# Designing a minibinder for H/ACA ribonucleoprotein complex subunit 2

The target is H/ACA ribonucleoprotein complex subunit 2.

Target sequence: MVKAKKDVSIVDDSVNDGEEKTYEELLNFLNPIAKPLASKKLTKRIYKCIKKASKEKSIRRGVKEVQKFLKKGETGFVVFAGDTQPIEVMCHIPVLCEDASIPYCYVPAKQHLGAASGSKRPTCCILVKKQEGYEETYKDCVKDIKKLPASY

Starting binder: VIEEIERILEVMKKRFKKDRKIRKAIDVIEKLLKFLKNGKDKKELFKEIKKAIRFFRRHRRFRRILIFVLEHLIEQVKDKYKDFKKDKK

Predicted starting complex, target first:
Amino acid sequence: MVKAKKDVSIVDDSVNDGEEKTYEELLNFLNPIAKPLASKKLTKRIYKCIKKASKEKSIRRGVKEVQKFLKKGETGFVVFAGDTQPIEVMCHIPVLCEDASIPYCYVPAKQHLGAASGSKRPTCCILVKKQEGYEETYKDCVKDIKKLPASY
Amino acid sequence: VIEEIERILEVMKKRFKKDRKIRKAIDVIEKLLKFLKNGKDKKELFKEIKKAIRFFRRHRRFRRILIFVLEHLIEQVKDKYKDFKKDKK
Repeated sequence: MVKAKKDVSIVDDSVNDGEEKTYEELLNFLNPIAKPLASKKLTKRIYKCIKKASKEKSIRRGVKEVQKFLKKGETGFVVFAGDTQPIEVMCHIPVLCEDASIPYCYVPAKQHLGAASGSKRPTCCILVKKQEGYEETYKDCVKDIKKLPASY
Repeated sequence: VIEEIERILEVMKKRFKKDRKIRKAIDVIEKLLKFLKNGKDKKELFKEIKKAIRFFRRHRRFRRILIFVLEHLIEQVKDKYKDFKKDKK
């Protein structure tokens, strides 16, 4: 079934409508500075990477911890929740990322970002460190984050 | 919305007070906010918007957040004067 390759890449993305309905519904709650925003496909890939990194204890979770370790020179990529309120609690972290040349993007929902990290509580930002155990997934995320429209 | 912008700018001033480019950009945005809050002549307000746009174009390496704040503020001004015109008629 040669069409299976094309159907898998296109149809599977469309057939995940249940999660994509959730993704699209969540777009209504984005704050004005939630840019660059990960596509629904990239969002799923990011959540996979976060789950793997969390199991290897290779994430920093929350504004204070992410800020602390960015200032200490830790690298990786950073993911923000686009529905974070009030936005002033984290609006300085993107600037820290830019100063450190750390790739970053937004995903739509703090509840889903928290769940990806294994938490029942909403989470507004996560730093994902590079580790050998999920290196390919990590590199794919970084590549796609860097392709997102002009953060700088 | 205006209060949210002011809170963002306050965080930027506290966290990045030694960054002259951030400070200059904040000064431009705060001047525009002052005109918007004072309800002055719309000609003066549009003149200040043009000044802000020219400043940001001349200095293209501003932090993305400050550009988004300015864009959001300009949208608020456009909506305010659209509705104000309608109400006057």

All structures and binding outcomes here are computed predictions, not measurements.

## Helix 1 and the binder's loops

Trial 1. What happens with F16L, in a binder loop, and R64K, in its helix 4?

Prediction: Computed binding goes down. Originally, Phe16 covers target His92, Val95 and Leu96, while Arg64 hydrogen-bonds to the backbone of target Ala150. The mutant cannot be placed reliably, so losing the aromatic ring or the guanidinium group could be responsible. The starting design remains the baseline.

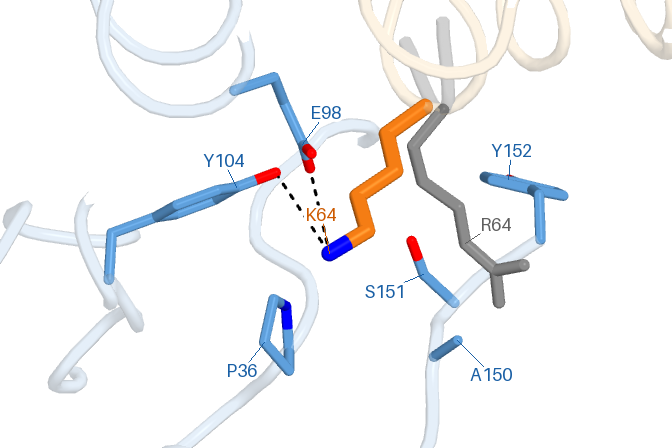
R64K near target Ala150 and Ser151, with the old side chain gray, the new one orange and target residues blue. Throughout, dashed lines are the polar contacts of just the one model drawn; the discussion ignores those that don't recur across predictions.

Trial 2. How do V11T and R15Y, both in helix 1, compare?

Prediction: The pair is predicted to improve binding and becomes the baseline. Thr11 keeps valine's contacts with target Glu88 and Cys91 and adds His92. Tyr15 gives up arginine's hydrogen bond to target Gln67 but stays against His92. It also removes a positive charge near target Lys71, which may relieve repulsion.

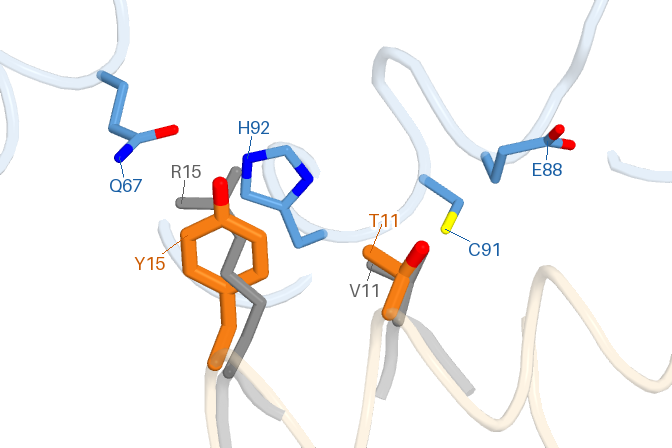
V11T and R15Y with target Gln67, Glu88, Cys91 and His92.

Trial 3. What follows from the loop mutations D19R and R63G, plus R64N and F68V in helix 4?

Prediction: Computed binding goes up sharply, and all four mutations join the baseline. Asp19 faced the like charge of target Asp99, whereas Arg19 forms a salt bridge with it, plausibly replacing the one Gly63 gives up. Asn64 trades arginine's contacts with target Pro36 and Tyr152 for a backbone hydrogen bond to Glu98. Val68 keeps target Ile33, exchanging Pro32 and Tyr152 for Lys35. No single mutation can take the credit.

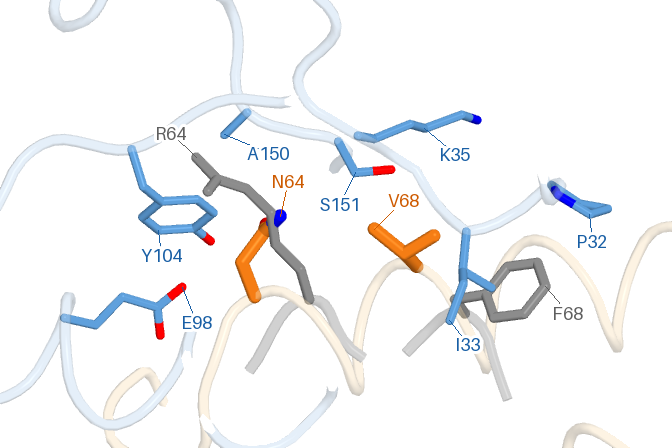
R64N and F68V with target Ile33, Lys35 and Glu98.

## The hydrophobic center and its neighbors

Trial 4. How does the binder fare with F16V and K88N in loops, and I65L and I67L in helix 4?

Prediction: It underperforms badly in silico, with no dependable binding geometry. In the baseline, Ile65 meets target Ile33 and Cys91, Ile67 meets Tyr152, and binder Lys88 has no lasting partner. Valine may be too small to cover Phe16's patch, though the leucines are also suspects. The baseline stands.

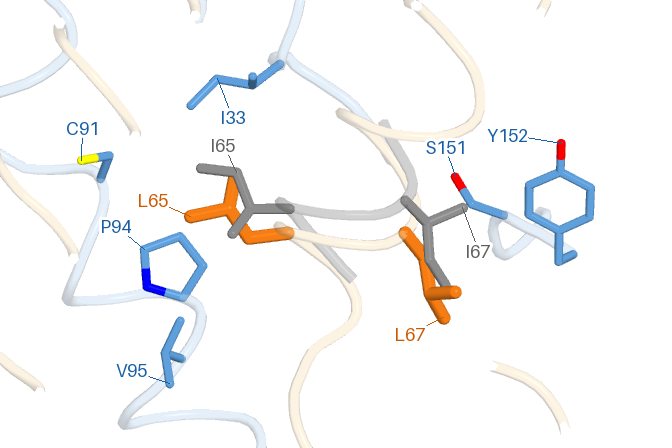
I65L and I67L with target Ile33, Cys91 and Tyr152.

Trial 5. What do I8W, M12V and Y15H in helix 1 do alongside E71I in helix 4?

Prediction: They are predicted to impair binding greatly and are discarded. Trp8 retains target Ile33, Ile87 and Cys91, and His15 retains His92. However, the shorter Val12 loses Cys91, as does binder Ile65, and Ile71 leaves target Tyr152 to graze Ser151. Bulky tryptophan may disturb the fit around Cys91.

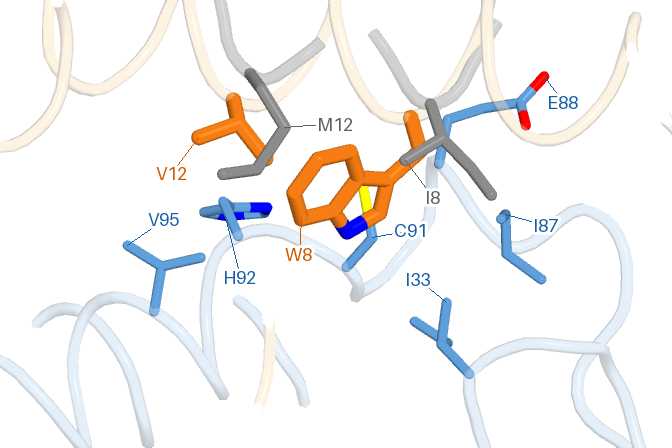
I8W and M12V with target Ile33, Ile87, Cys91 and Val95.

Trial 6. What about R7K, T11A and Y15H in helix 1, with F62R in a loop?

Prediction: Computed binding goes down, so the baseline holds. Lys7 still touches target Glu88 but lacks arginine's salt bridge, Ala11 shifts from Cys91 to Glu88, and His15 stays on His92. Arg62 gains a salt bridge to target Asp99 where phenylalanine had no partner, apparently too little compensation.

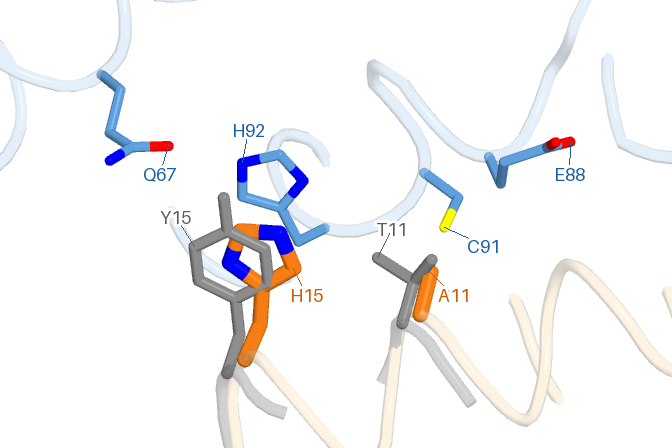
T11A and Y15H with target Glu88, Cys91 and His92.

Trial 7. Where does E4S in helix 1, paired with I65L, lead?

Prediction: It leads to a steep fall in computed binding, and neither mutation is kept. Ser4 loses glutamate's hydrogen bond to target Asn31 and its contact with Ile87. Leu65 preserves target Ile33 and Cys91, but binder Ile8 and Met12 both leave Cys91, suggesting that helix 1 sits less snugly.

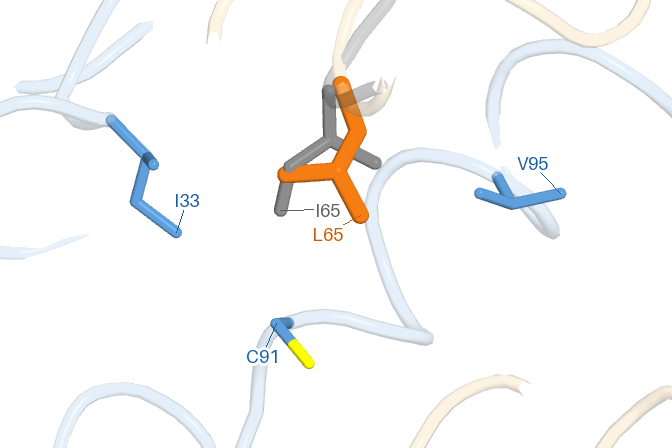
I65L with target Ile33, Cys91 and Val95.

Trial 8. What if I65L and I67L are made on their own?

Prediction: This design also falls far below the baseline in silico and is dropped. Leu67 retains target Tyr152. Leu65 keeps Ile33 but trades Cys91 for Val95 and a backbone hydrogen bond to Glu98. Leucine is as hydrophobic as isoleucine but branches farther from the backbone, so shape probably matters at one or both positions.

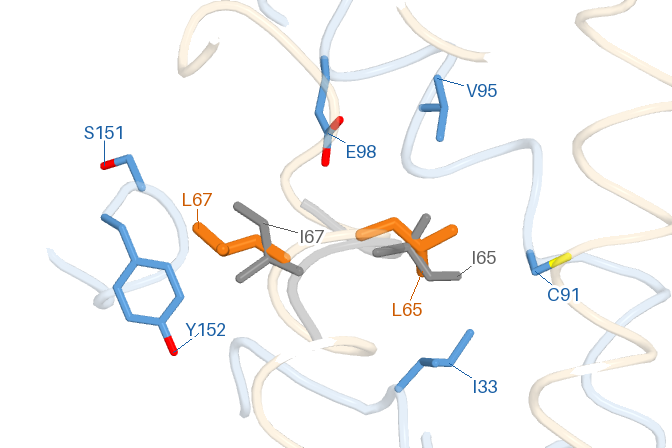
I65L and I67L with target Ile33, Val95, Glu98 and Tyr152.

Trial 9. How does the binder respond to I8K and T11V in helix 1, R19H in a loop and V68Q in helix 4?

Prediction: Computed binding drops heavily, no trustworthy complex emerges, and the baseline stays. Lysine puts a charge where Ile8 met target Ile33, Ile87 and Cys91, and glutamine brings polarity to Val68's place beside Ile33. Val11 removes a hydroxyl near Cys91, and the mostly neutral histidine is a poor partner for target Asp99. Any of these could contribute.

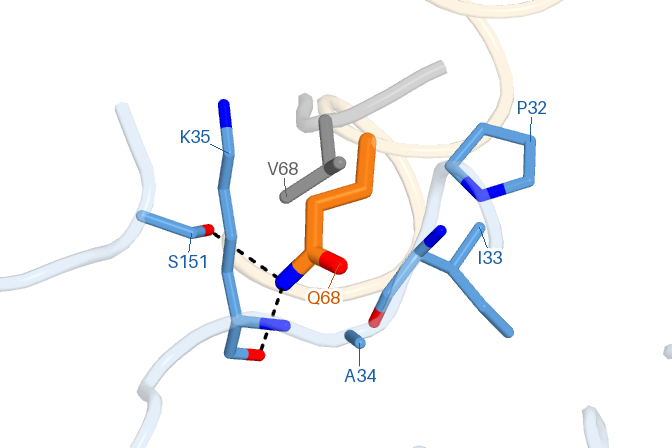
V68Q with target Pro32, Ile33 and Lys35.

## Acidic target residues and the helix 4 face

Trial 10. What is the effect of R7D in helix 1, with the loop mutations F16M, R19Q and F62I?

Prediction: The set is predicted to impair binding severely and is rejected. Its placement is uncertain, so only chemistry offers clues. Asp7 could repel target Glu88, Gln19 cannot form a salt bridge with Asp99, and Met16 lacks the ring that covered His92, Val95 and Leu96. Phe62 had no consistent contact to lose.

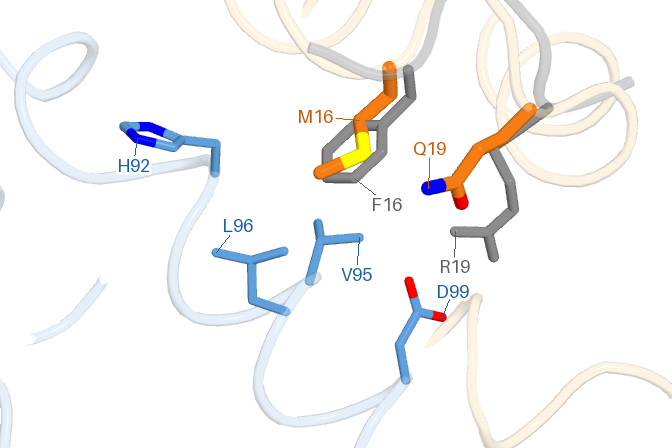
F16M and R19Q with target His92, Val95, Leu96 and Asp99.

Trial 11. How do E4D, I8S and T11S in helix 1 perform with V68I in helix 4?

Prediction: They underperform by a wide margin in silico and are not retained. Asp4 loses target Asn31 and Ile87, while Ser8 keeps only Cys91. Ser11 swaps Cys91 for a hydrogen bond to the backbone of target Glu88. Ile68 preserves Ile33 and Lys35, so the smaller helix 1 side chains seem the likelier cause.

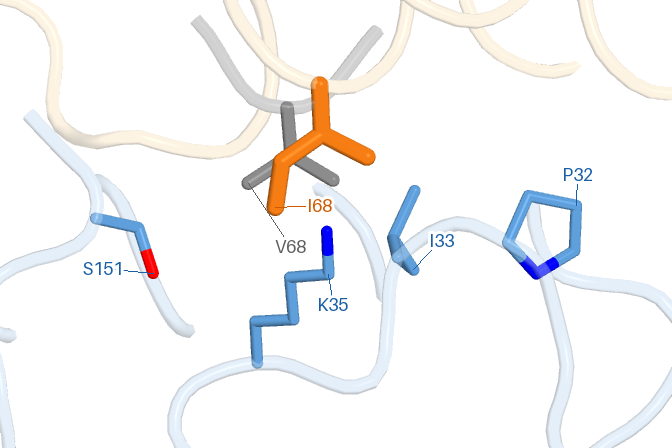
V68I with target Ile33 and Lys35.

Trial 12. What happens when helix 4 takes on I65K and L70E?

Prediction: Computed binding goes down steeply, leaving the baseline in place. Lys65 abandons target Ile33 and Cys91 for Glu98, and binder Asn64 loses its backbone hydrogen bond to Glu98. Position 70 has no regular target partner before or after. A charge seems ill suited to Ile65's nonpolar site.

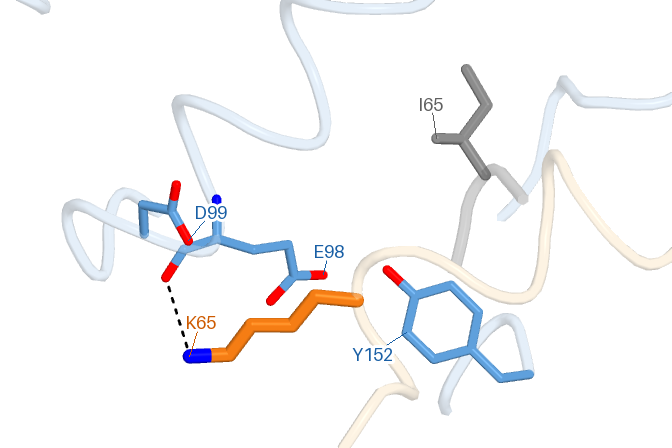
I65K with target Glu98, Asp99 and Tyr152, the old binder overlaid on the new pose.

Trial 13. What comes of F62V in a loop and L70V in helix 4?

Prediction: The pair outperforms the baseline in silico and replaces it. Neither position touches the target consistently, before or after. Elsewhere, binder Asn64 gains a hydrogen bond to the backbone of target Ser151, and Met12 loses Val95. The contacts offer no direct explanation, though helix 4 may settle differently.

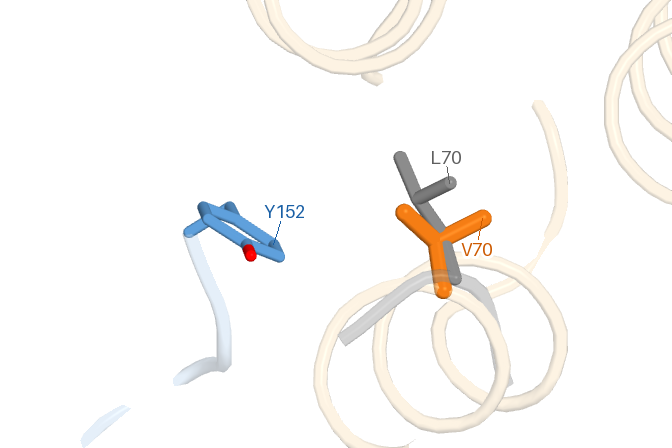
L70V with target Tyr152.

Trial 14. How do R7Q in helix 1 and R60E in a loop affect the binder?

Prediction: They are predicted to impair binding and are left out. Gln7 stays against target Glu88 but loses the salt bridge, a plausible cost of removing the charge. Glu60 loses arginine's faint contact with target Tyr152, although binder Glu71 gains a hydrogen bond to that residue's backbone.

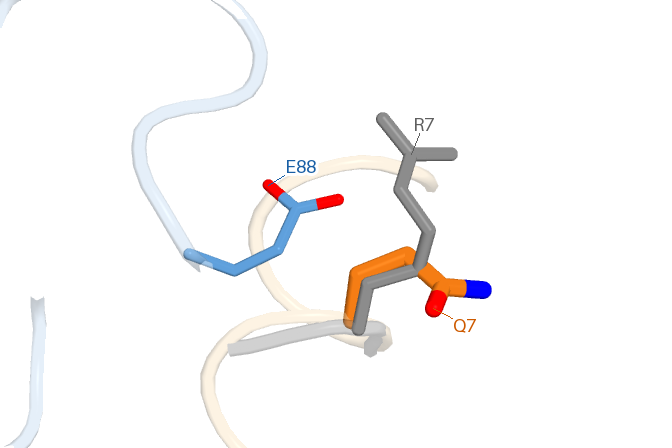
R7Q with target Glu88.

Trial 15. What results from R7L in helix 1, with I65L, E71R and H72E in helix 4?

Prediction: Computed binding goes down a long way, and the baseline is unchanged. Leu7 touches target Glu88 without a salt bridge. Leu65 adds Cys91 to its Ile33 contact, Arg71 presses closer to Ser151 and Tyr152, and Glu72 keeps Pro32. The extra contacts do not rescue the design, which repeats two features of earlier losses: no Arg7, and leucine at 65.

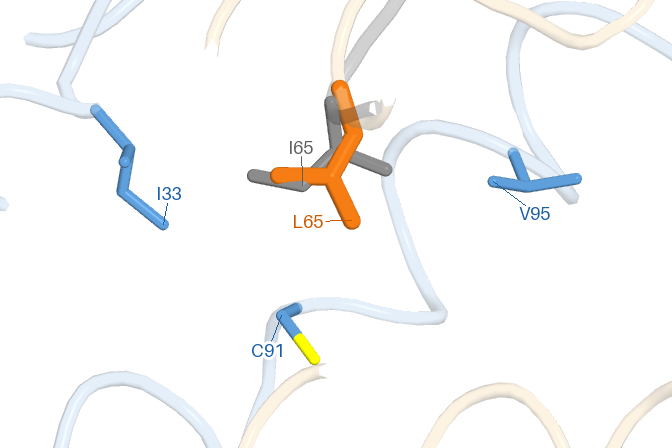
I65L with target Ile33, Cys91 and Val95.

Trial 16. What do the loop mutations F16M and R19Q do by themselves?

Prediction: The pair underperforms heavily in silico and is set aside. Met16 keeps target Val95 but loses His92 and Leu96, while Gln19 loses the Asp99 salt bridge. Binder Glu4 also loses target Asn31, and Ile8 loses Ile33 and Glu88, suggesting that this loop helps position helix 1.

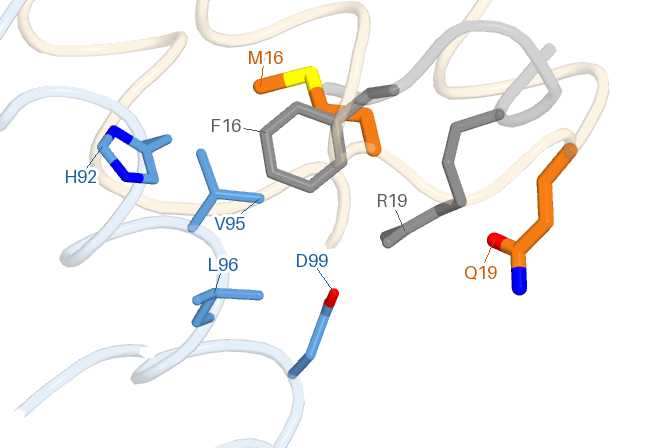
F16M and R19Q with target His92, Val95, Leu96 and Asp99.

Trial 17. How do I8V in helix 1 and R60F in a loop compare with the baseline?

Prediction: Computed binding is essentially unchanged, and the baseline is kept. Val8 holds target Glu88 and Cys91 but loses Ile33 and Ile87. Binder Val69 picks up Ile33, perhaps compensating. Phe60, like arginine, only brushes target Tyr152.

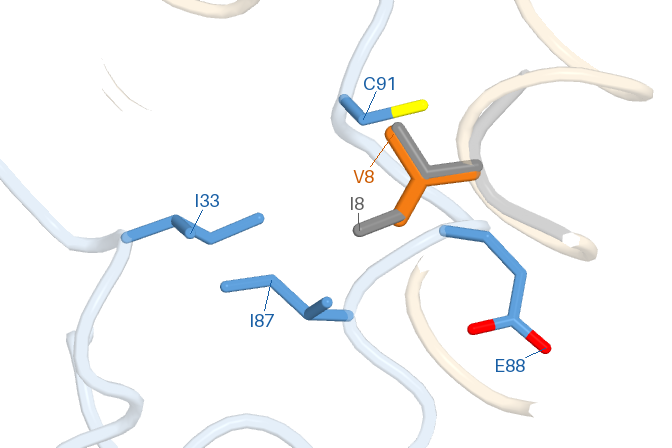
I8V with target Ile33, Ile87, Glu88 and Cys91.

## What the target wants

The best design comes from trial 13 and carries V11T, R15Y, D19R, F62V, R63G, R64N, F68V and L70V. It far outperforms the start in silico, with a confidently modelled interface.

Final binder: VIEEIERILETMKKYFKKRRKIRKAIDVIEKLLKFLKNGKDKKELFKEIKKAIRFFRRHRRVGNILIVVVEHLIEQVKDKYKDFKKDKK

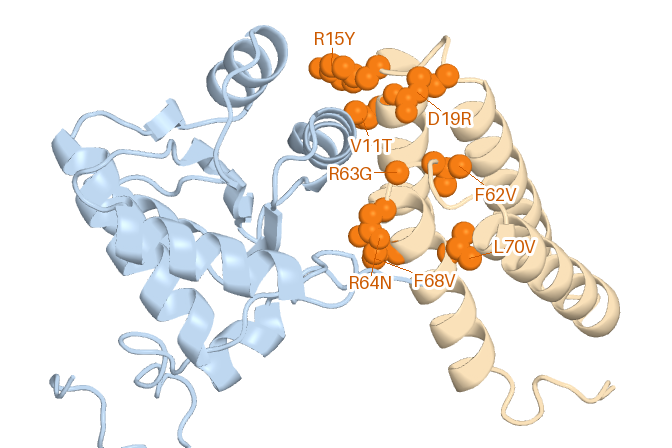
The final complex, with the target pale blue, the binder pale orange and side chains that differ from the start as orange spheres.

Because mutations were tested in groups, individual preferences are inferences. The predictions favor a nonpolar center, with binder Ile8, Met12, Ile65 and Val68 covering target Ile33 and Cys91, and Thr11 alongside. Aromatic Tyr15 and Phe16 suit target His92, with Phe16 extending over Val95 and Leu96, while binder Ile67 rests against target Tyr152.

At the edges, the predictions favor arginines at binder positions 7 and 19, facing target Glu88 and Asp99. Binder Glu4 supplies hydrogen bonding to target Asn31, and Asn64 to Glu98 and Ser151.

The changes to avoid are those that accompany lower computed binding: charged, polar or bulky residues at position 8, leucine or lysine at 65, a shorter side chain at 4, and replacement of Phe16 or either salt-bridging arginine.